# Designing a minibinder for a bacterial PKD domain

How can a binder grip a surface where greasy side chains lie among charged ones? This largely β-strand site on a bacterial PKD domain-containing protein poses that problem: covering hydrocarbon is generally favorable, but burying an unpartnered charge is costly.

Target sequence: MPGKVEILAIPRKGMGPMDVQFEAIVTELQGTIRFRWHFGDGEESCDKVPPPHLYQAGQYSVVLEAVDVSGRRYTASIGIDAASPG

Starting 91-residue minibinder: GLPLRFYSVQTNMPVDIGKKLKAFLEKKFKGVKVEMHAKEFQGQIAVLHSVKGRVSFKDLEKAVRDFIKKELPNEDVDEALDDMSGDEEND

The predicted pose of the binder on its target:
């Protein structure tokens, strides 16, 4: 079966400022996987489980890239909605 | 027939209810396989169901929403079903 990556984000929606914890979910990939997160605010991380990320109010598109030992690339994305209080 | 598709279903349900959702979907849709992942952060929970099978987005979404209404009748369905995405966007 072909491998894939998915993003688990906790929470995905809330009131800004909002701390979000991310985890890369890896299915049927081989070997050591290299990760790169783009949090949508200009910040990045190479961790499978980054430290909690603080978002100000706004809407962000988060992109996860993964590369396996064979050089195959996998991507996933998820929206983060940190609402303004008003 | 429907092509083989992949879906990510993210909810804010308890883990034991998430296990029931996995079993429910696998019973309702022949050939569908579901893997469940759960994480807690600051008293909040997210449960991800990775769904693989020959099922439309519309049928899967309805089944998940019906399950939530039955098993979590005091919850707002739109709050419990946090996000749903997948390969098929044009049913």
């Amino acid at each position: 079966m072909p491998g894939k990556v998915e993003i688990l984000a906790i929470p995905r929606k809330g009131m800004g400022p909002m701390d979000v914890q991310f985890e890369a979910i890896v299915t049927e990939l081989q070997g050591t996987i290299r990760f790169r997160w783009h949090f949508g605010d200009g910040e990045e991380s190479c961790d499978k489980v980054p430290p909690p990320h603080l978002y100000q109010a706004g809407q962000y598109s988060v992109v996860l890239e993964a590369v396996d030992v064979s050089g195959r690339r996998y991507t996933a994305s998820i929206g983060i909605d940190a609402a303004s209080p008003g | 027939g429907l092509p083989l598709r992949f879906y990510s279903v993210q909810t804010n349900m308890p883990v034991d209810i998430g296990k029931k959702l996995k079993a429910f979907l696998e019973k309702k849709f022949k050939g569908v396989k579901v893997e469940m992942h759960a994480k807690e952060f600051q008293g909040q929970i997210a449960v991800l169901h990775s769904v693989k099978g020959r099922v439309s987005f519309k049928d899967l979404e309805k089944a998940v929403r019906d399950f939530i209404k039955k098993e979590l009748p005091n919850e707002d369905v739109d709050e419990a079903l946090d996000d749903m995405s997948g390969d098929e966007e044009n049913d």

All structures and binding outcomes here are computed predictions, not measurements. Every swap is in the binder, and each variant is made from, and compared with, the best design so far.

## Around the target's Ile10 and Arg12

Would a variant with Ile45→Val and Asp82→Ser beat the starting design at binding the target?

Result: Most likely, yes, by prediction; both swaps carry forward. Ser82 keeps the backbone hydrogen bond to target Arg12 and replaces aspartate's salt bridge with another hydrogen bond, so a charge seems unnecessary here. Position 45 only grazes target Ile10 either way.

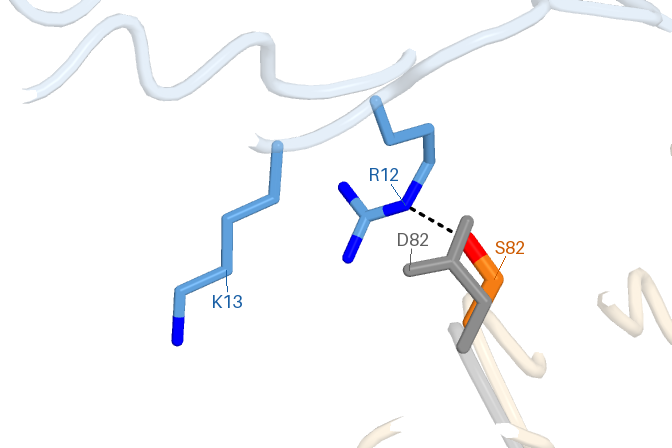
Asp82→Ser near target Arg12 and Lys13, with the old side chain gray, the new one orange and target residues blue. In every panel, a dashed line is a polar contact in that particular model; the text goes by what most predictions agree on, which may be fewer bonds.

Do Phe41→Tyr and Val45→Phe weaken binding?

Result: Yes, they are predicted to. Phe41 lies against target Ile10, Asp19, Val20, Gln21 and Pro52. Tyrosine loses Val20, perhaps because its hydroxyl shifts the ring, while the larger Phe45 still only brushes Ile10.

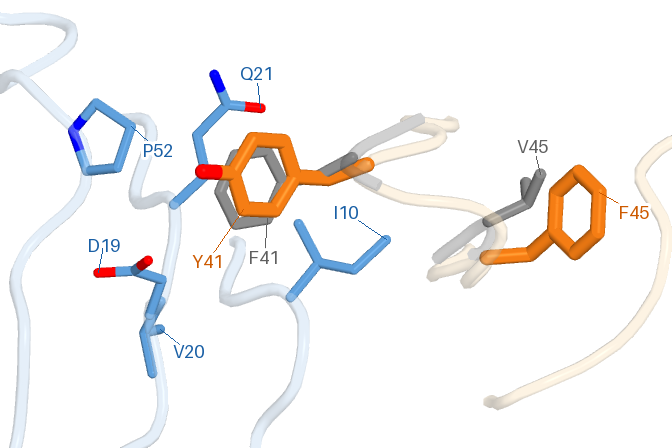
Phe41→Tyr and Val45→Phe with target Ile10, Asp19, Val20, Gln21 and Pro52.

Does the variant with Phe6→Glu and Ser82→Trp gain or lose affinity?

Result: It loses much of its predicted affinity. Glu6 of the binder forms a salt bridge with target Lys4 but leaves Met1. Trp82 spreads over target Ile10, Pro11 and Arg12, retaining only the backbone hydrogen bond to Arg12. The new contacts apparently cannot repay the losses.

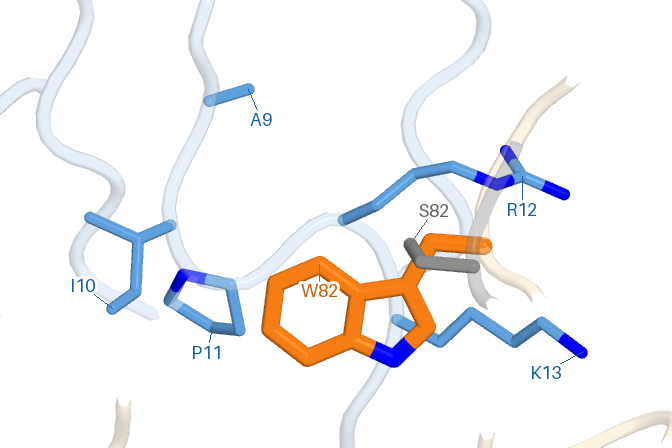
Ser82→Trp beside target Ile10, Pro11 and Arg12.

## The target's glutamates and N-terminal end

If built, would a variant with Ser8→Tyr and Lys39→Glu outperform the best design so far?

Result: Probably not; it is predicted to fall far short. Tyr8 gives up serine's hydrogen bond to target Glu6 for one to Thr27. Glu39 replaces the salt bridge to target Glu23 with neighboring negative charges, a likely source of repulsion.

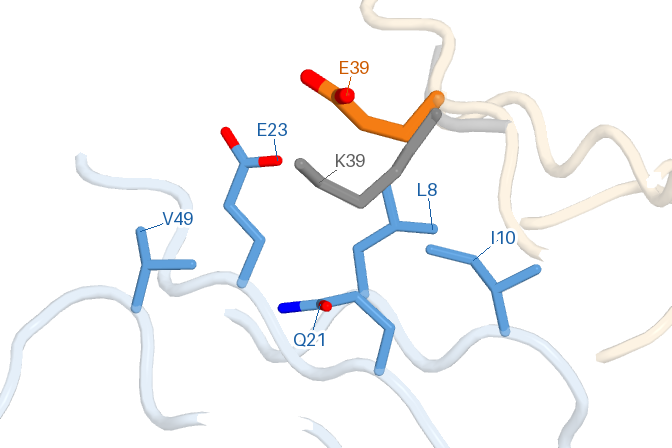
Lys39→Glu among target Leu8, Ile10, Gln21 and Glu23.

Is binding weakened by Ala23→Lys and Lys52→Leu?

Result: No, modelled binding strengthens, and both swaps are kept. Lys52 hardly reaches target Glu28, whereas leucine settles against target Met1, a natural hydrophobic partner. That may explain the gain, although the accompanying helix swap at 23, which makes no steady target contact, could act indirectly.

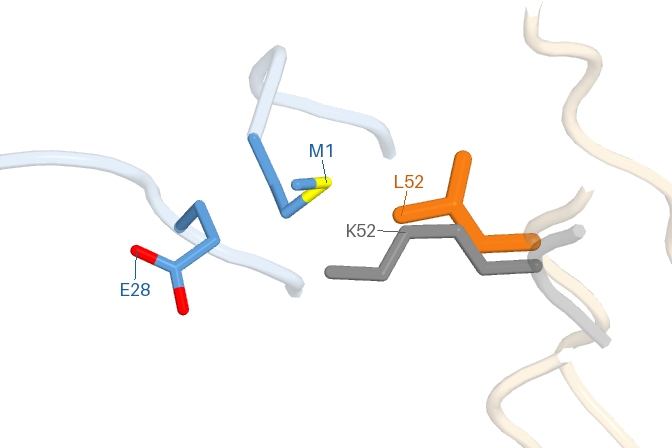
Lys52→Leu near target Met1 and Glu28.

What happens to affinity with His37→Phe and Gln42→Glu?

Result: Predicted affinity falls. Either ring at 37 rests on target Ile25. Glu42, however, puts a negative charge near target Asp19, which glutamine merely skims, and may be repelled. Binder Lys39 also loses touch with target Gln21.

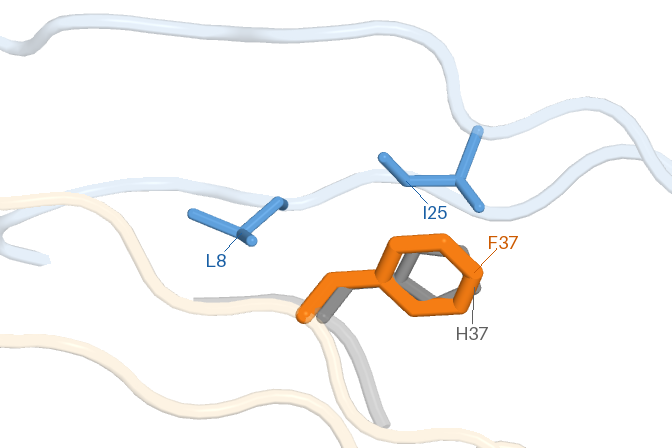
His37→Phe beside target Leu8 and Ile25.

Would Phe6→Tyr with Ser8→Asn bind better than the best design so far?

Result: Probably not; computed binding is far weaker. Tyr6 stays on target Lys4 but exchanges Glu6 for Met1, while Asn8 preserves the hydrogen bond to target Glu6. Binder Leu48 and Asp83 lose target Ile25 and Ile78, respectively. These modest shifts do not readily explain so large a drop.

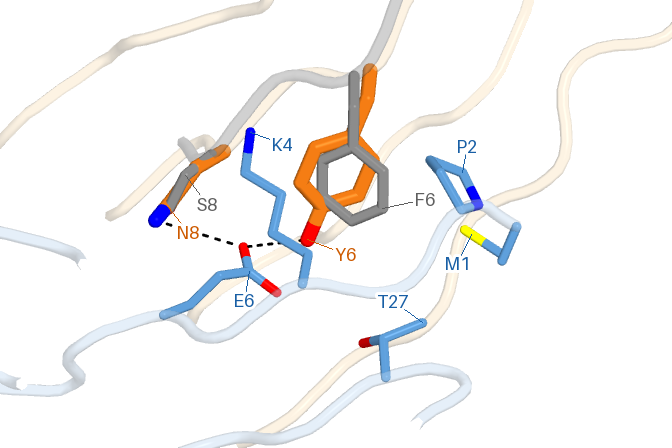
Phe6→Tyr and Ser8→Asn near target Met1, Lys4 and Glu6.

## The binder's second strand

Do Lys39→Ser and Gln44→Trp weaken binding?

Result: Yes, severely in the prediction, which finds no reliable bound arrangement. Lys39 lays its hydrocarbon stem along target Leu8, Ile10 and Gln21 and pairs its charge with Glu23; serine is presumably too short for this. Tryptophan also adds bulk where Gln44 only skirts target Ile10 and Pro11.

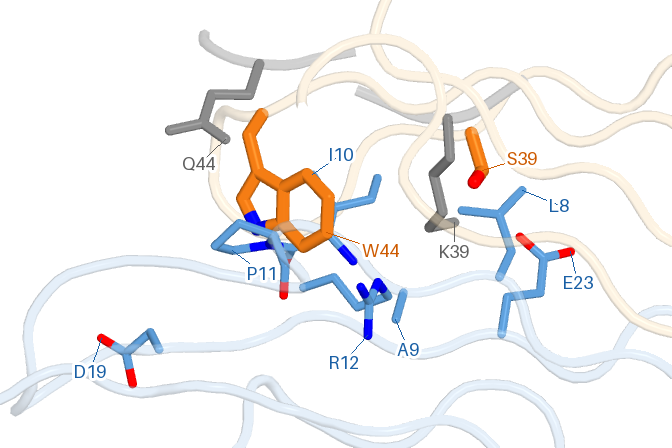
Lys39→Ser and Gln44→Trp, overlaid on the earlier design's pose, near target Leu8, Ile10, Pro11 and Glu23.

Is affinity gained or lost with Phe41→Ile and Ser50→Asn?

Result: The predicted loss is large. Ile41 retains target Ile10 and Gln21 but misses Asp19, Val20 and Pro52, suggesting that hydrophobicity cannot substitute for the ring's reach. Asn50 still hydrogen-bonds to target Glu6 and adds Met1, but binder Leu48 slips off target Leu8.

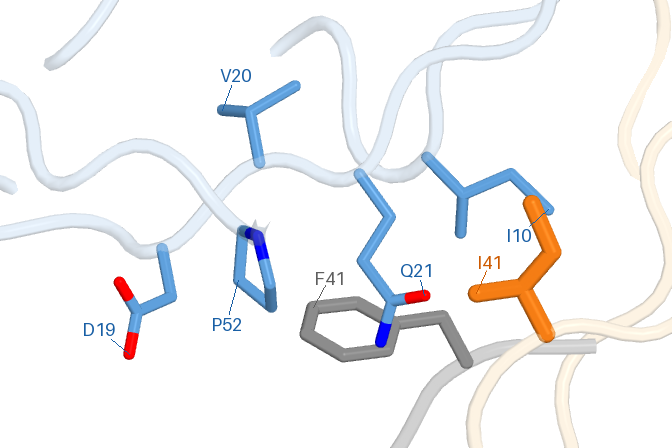
Phe41→Ile with target Ile10, Asp19, Val20, Gln21 and Pro52.

Would a variant carrying Glu40→Asp and Phe41→Glu surpass the best design so far?

Result: Probably not; it is expected to bind far more weakly, and its placement is uncertain. Glu40 has only marginal contact with target Ile10. A carboxylate at 41 would plausibly suit neither the greasy parts of the ring's patch nor target Asp19.

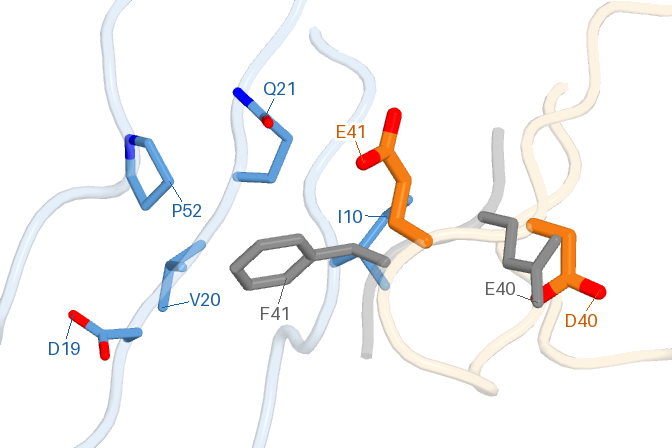
Glu40→Asp and Phe41→Glu, overlaid on the earlier design's pose, near target Ile10, Asp19 and Val20.

Does pairing Glu40→Arg with Phe41→Ser weaken binding?

Result: Yes, predicted binding declines. Ser41 touches target Ile10 and hydrogen-bonds to Gln21 but abandons the rest of the patch. Arg40 remains peripheral. The hydrogen bond might explain why this variant suffers less than the one with Ile41, though their partner swaps differ.

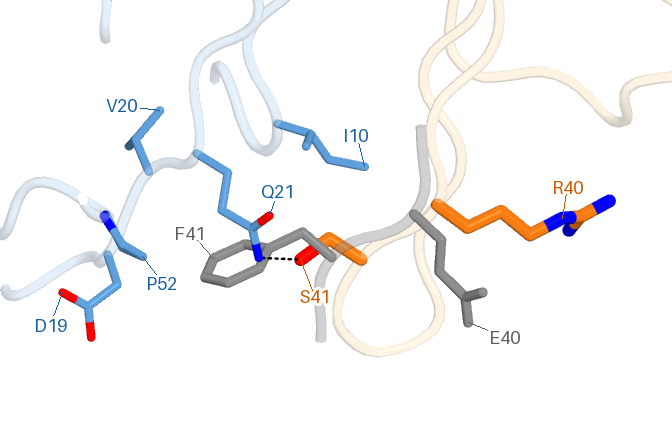
Glu40→Arg and Phe41→Ser near target Ile10, Asp19, Gln21 and Pro52.

## Across the binder's sheet

Does the variant with Gln10→Ser and Leu48→Lys gain or lose affinity?

Result: It loses heavily in predicted affinity. Ser10 cannot maintain glutamine's hydrogen bonds to the backbone of target Ile7 and Ala9. Lys48 bonds to the Ile7 backbone but leaves target Leu8, probably sacrificing useful hydrophobic packing.

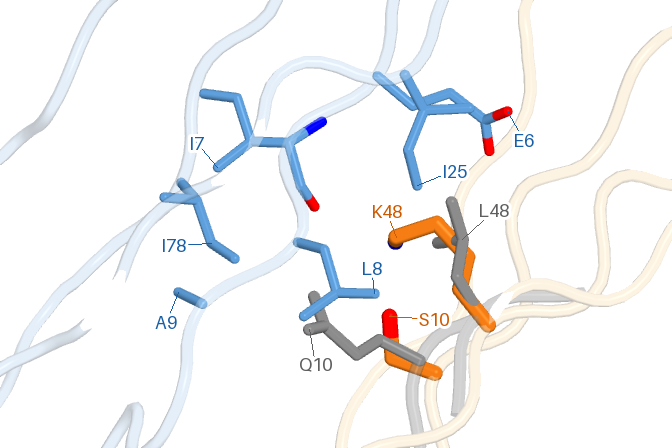
Gln10→Ser and Leu48→Lys near target Ile7, Leu8, Ala9 and Ile25.

If made, would a variant with Gln10→Leu and Asp87→Glu beat the best design so far?

Result: Most likely, yes; predicted binding improves, and both swaps carry forward. Leu10 also forfeits the backbone hydrogen bonds, so they appear dispensable, and lightly touches target Leu8, Ala9 and Ile78. Neither acid at 87 holds a steady target contact. The contacts leave this gain largely unexplained.

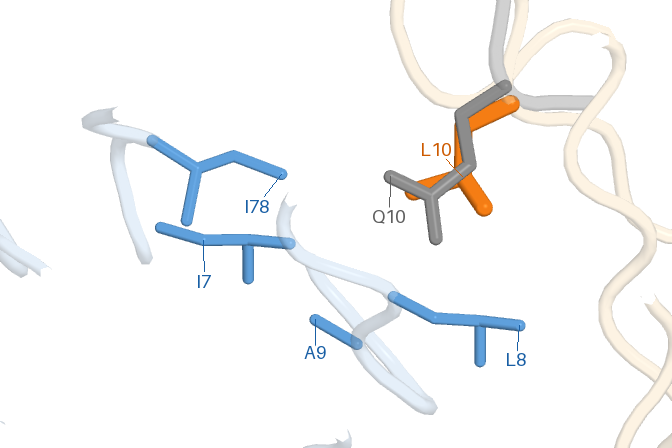
Gln10→Leu beside target Ile7, Leu8, Ala9 and Ile78.

Do Gln42→Tyr and Ser50→Asn weaken binding?

Result: Yes, the predicted weakening is drastic, with no dependable docking. Both enlarge a side chain: Gln42 just reaches target Asp19 from a loop, and Ser50 hydrogen-bonds to target Glu6. Asn50 appears in the earlier Ile41 variant too, making it suspect, but it is never tested alone.

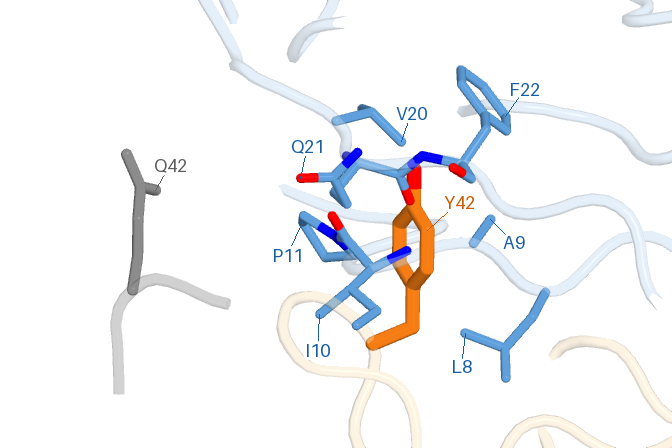
Gln42→Tyr, overlaid on the earlier design's pose, near target Ile10, Pro11, Val20 and Gln21.

Which way does affinity move with Glu35→Asn and Lys39→His?

Result: Predicted affinity drops sharply, and the complex cannot be modelled with confidence. Glu35 only brushes target Met1 and Thr27. The likelier cause is histidine, which is shorter than lysine and mostly neutral, a poor substitute in the salt bridge to target Glu23.

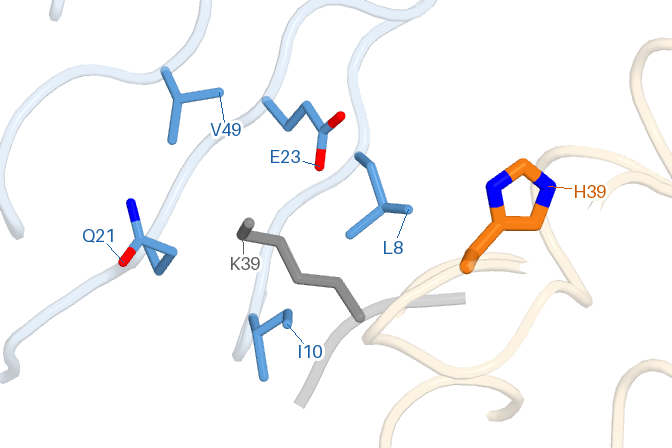
Lys39→His, overlaid on the earlier design's pose, among target Leu8, Ile10, Gln21 and Glu23.

Would Phe41→Tyr with Leu48→Met outdo the best design so far?

Result: Probably not; it trails far behind in predicted binding. Tyr41 again misses target Val20, and Met48 keeps target Glu6 and Leu8 but loses Ile25. Even these conservative swaps seem to loosen the hydrophobic fit.

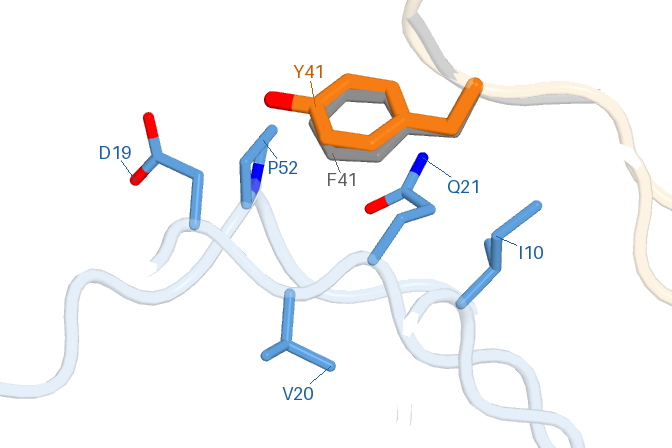
Phe41→Tyr with target Ile10, Asp19, Val20, Gln21 and Pro52.

Is binding weaker with Glu40→Asp and Leu48→Phe?

Result: Yes, much weaker by prediction, with no trustworthy binding geometry. A rigid ring may not fit where leucine nestles against target Glu6, Leu8 and Ile25. Yet Asp40 also features in the undocked Glu41 variant, so it could contribute despite Glu40's faint contact with target Ile10.

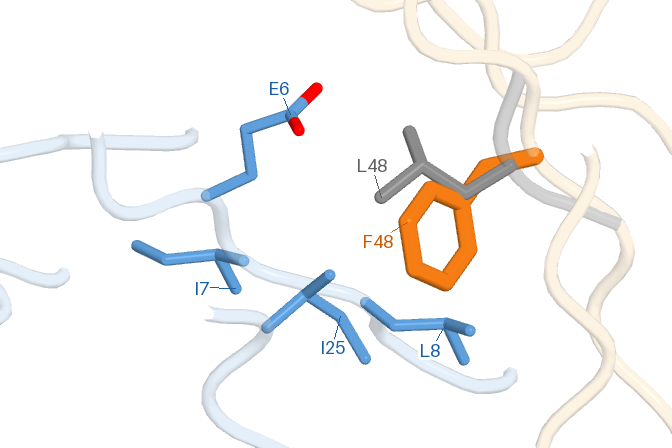
Leu48→Phe, overlaid on the earlier design's pose, near target Glu6, Ile7, Leu8 and Ile25.

## The whole interface

The best design overall combines Gln10→Leu, Ala23→Lys, Ile45→Val, Lys52→Leu, Asp82→Ser and Asp87→Glu. It is predicted to bind far better than the start, through a confidently modelled interface.

Final sequence: GLPLRFYSVLTNMPVDIGKKLKKFLEKKFKGVKVEMHAKEFQGQVAVLHSVLGRVSFKDLEKAVRDFIKKELPNEDVDEALSDMSGEEEND

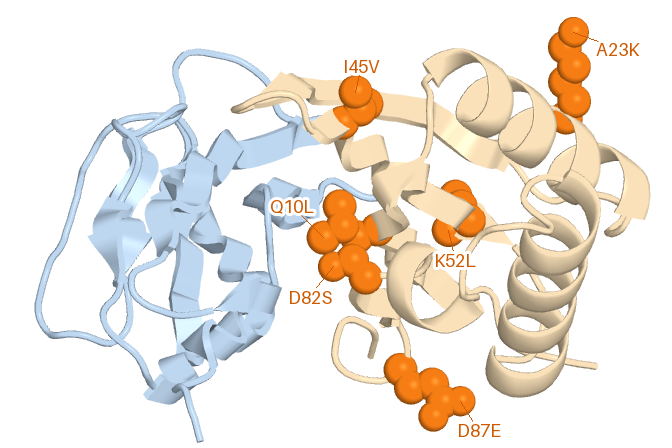
The final complex, with the target pale blue, the binder pale orange and side chains that differ from the start as orange spheres.

Because swaps come in pairs, individual preferences remain inferences. The predictions favor a core of three binder residues: phenylalanine at 41, spanning target Ile10, Val20 and Pro52; lysine at 39, crossing target Leu8 and Ile10 to pair with Glu23; and leucine at 48, covering target Leu8 and Ile25.

Around that core, they favor small hydroxyl side chains at 8 and 50 for target Glu6, phenylalanine at 6 against target Lys4, and leucine at 52 against target Met1. Serine at 82 suffices beside target Arg12, and leucine is accommodated at 10, while His37 and Ala46 rest on target Ile25 and Ile10, respectively. The predictions disfavor acids facing target Glu23 or Asp19, larger replacements for the serines, and even close substitutes for the core residues.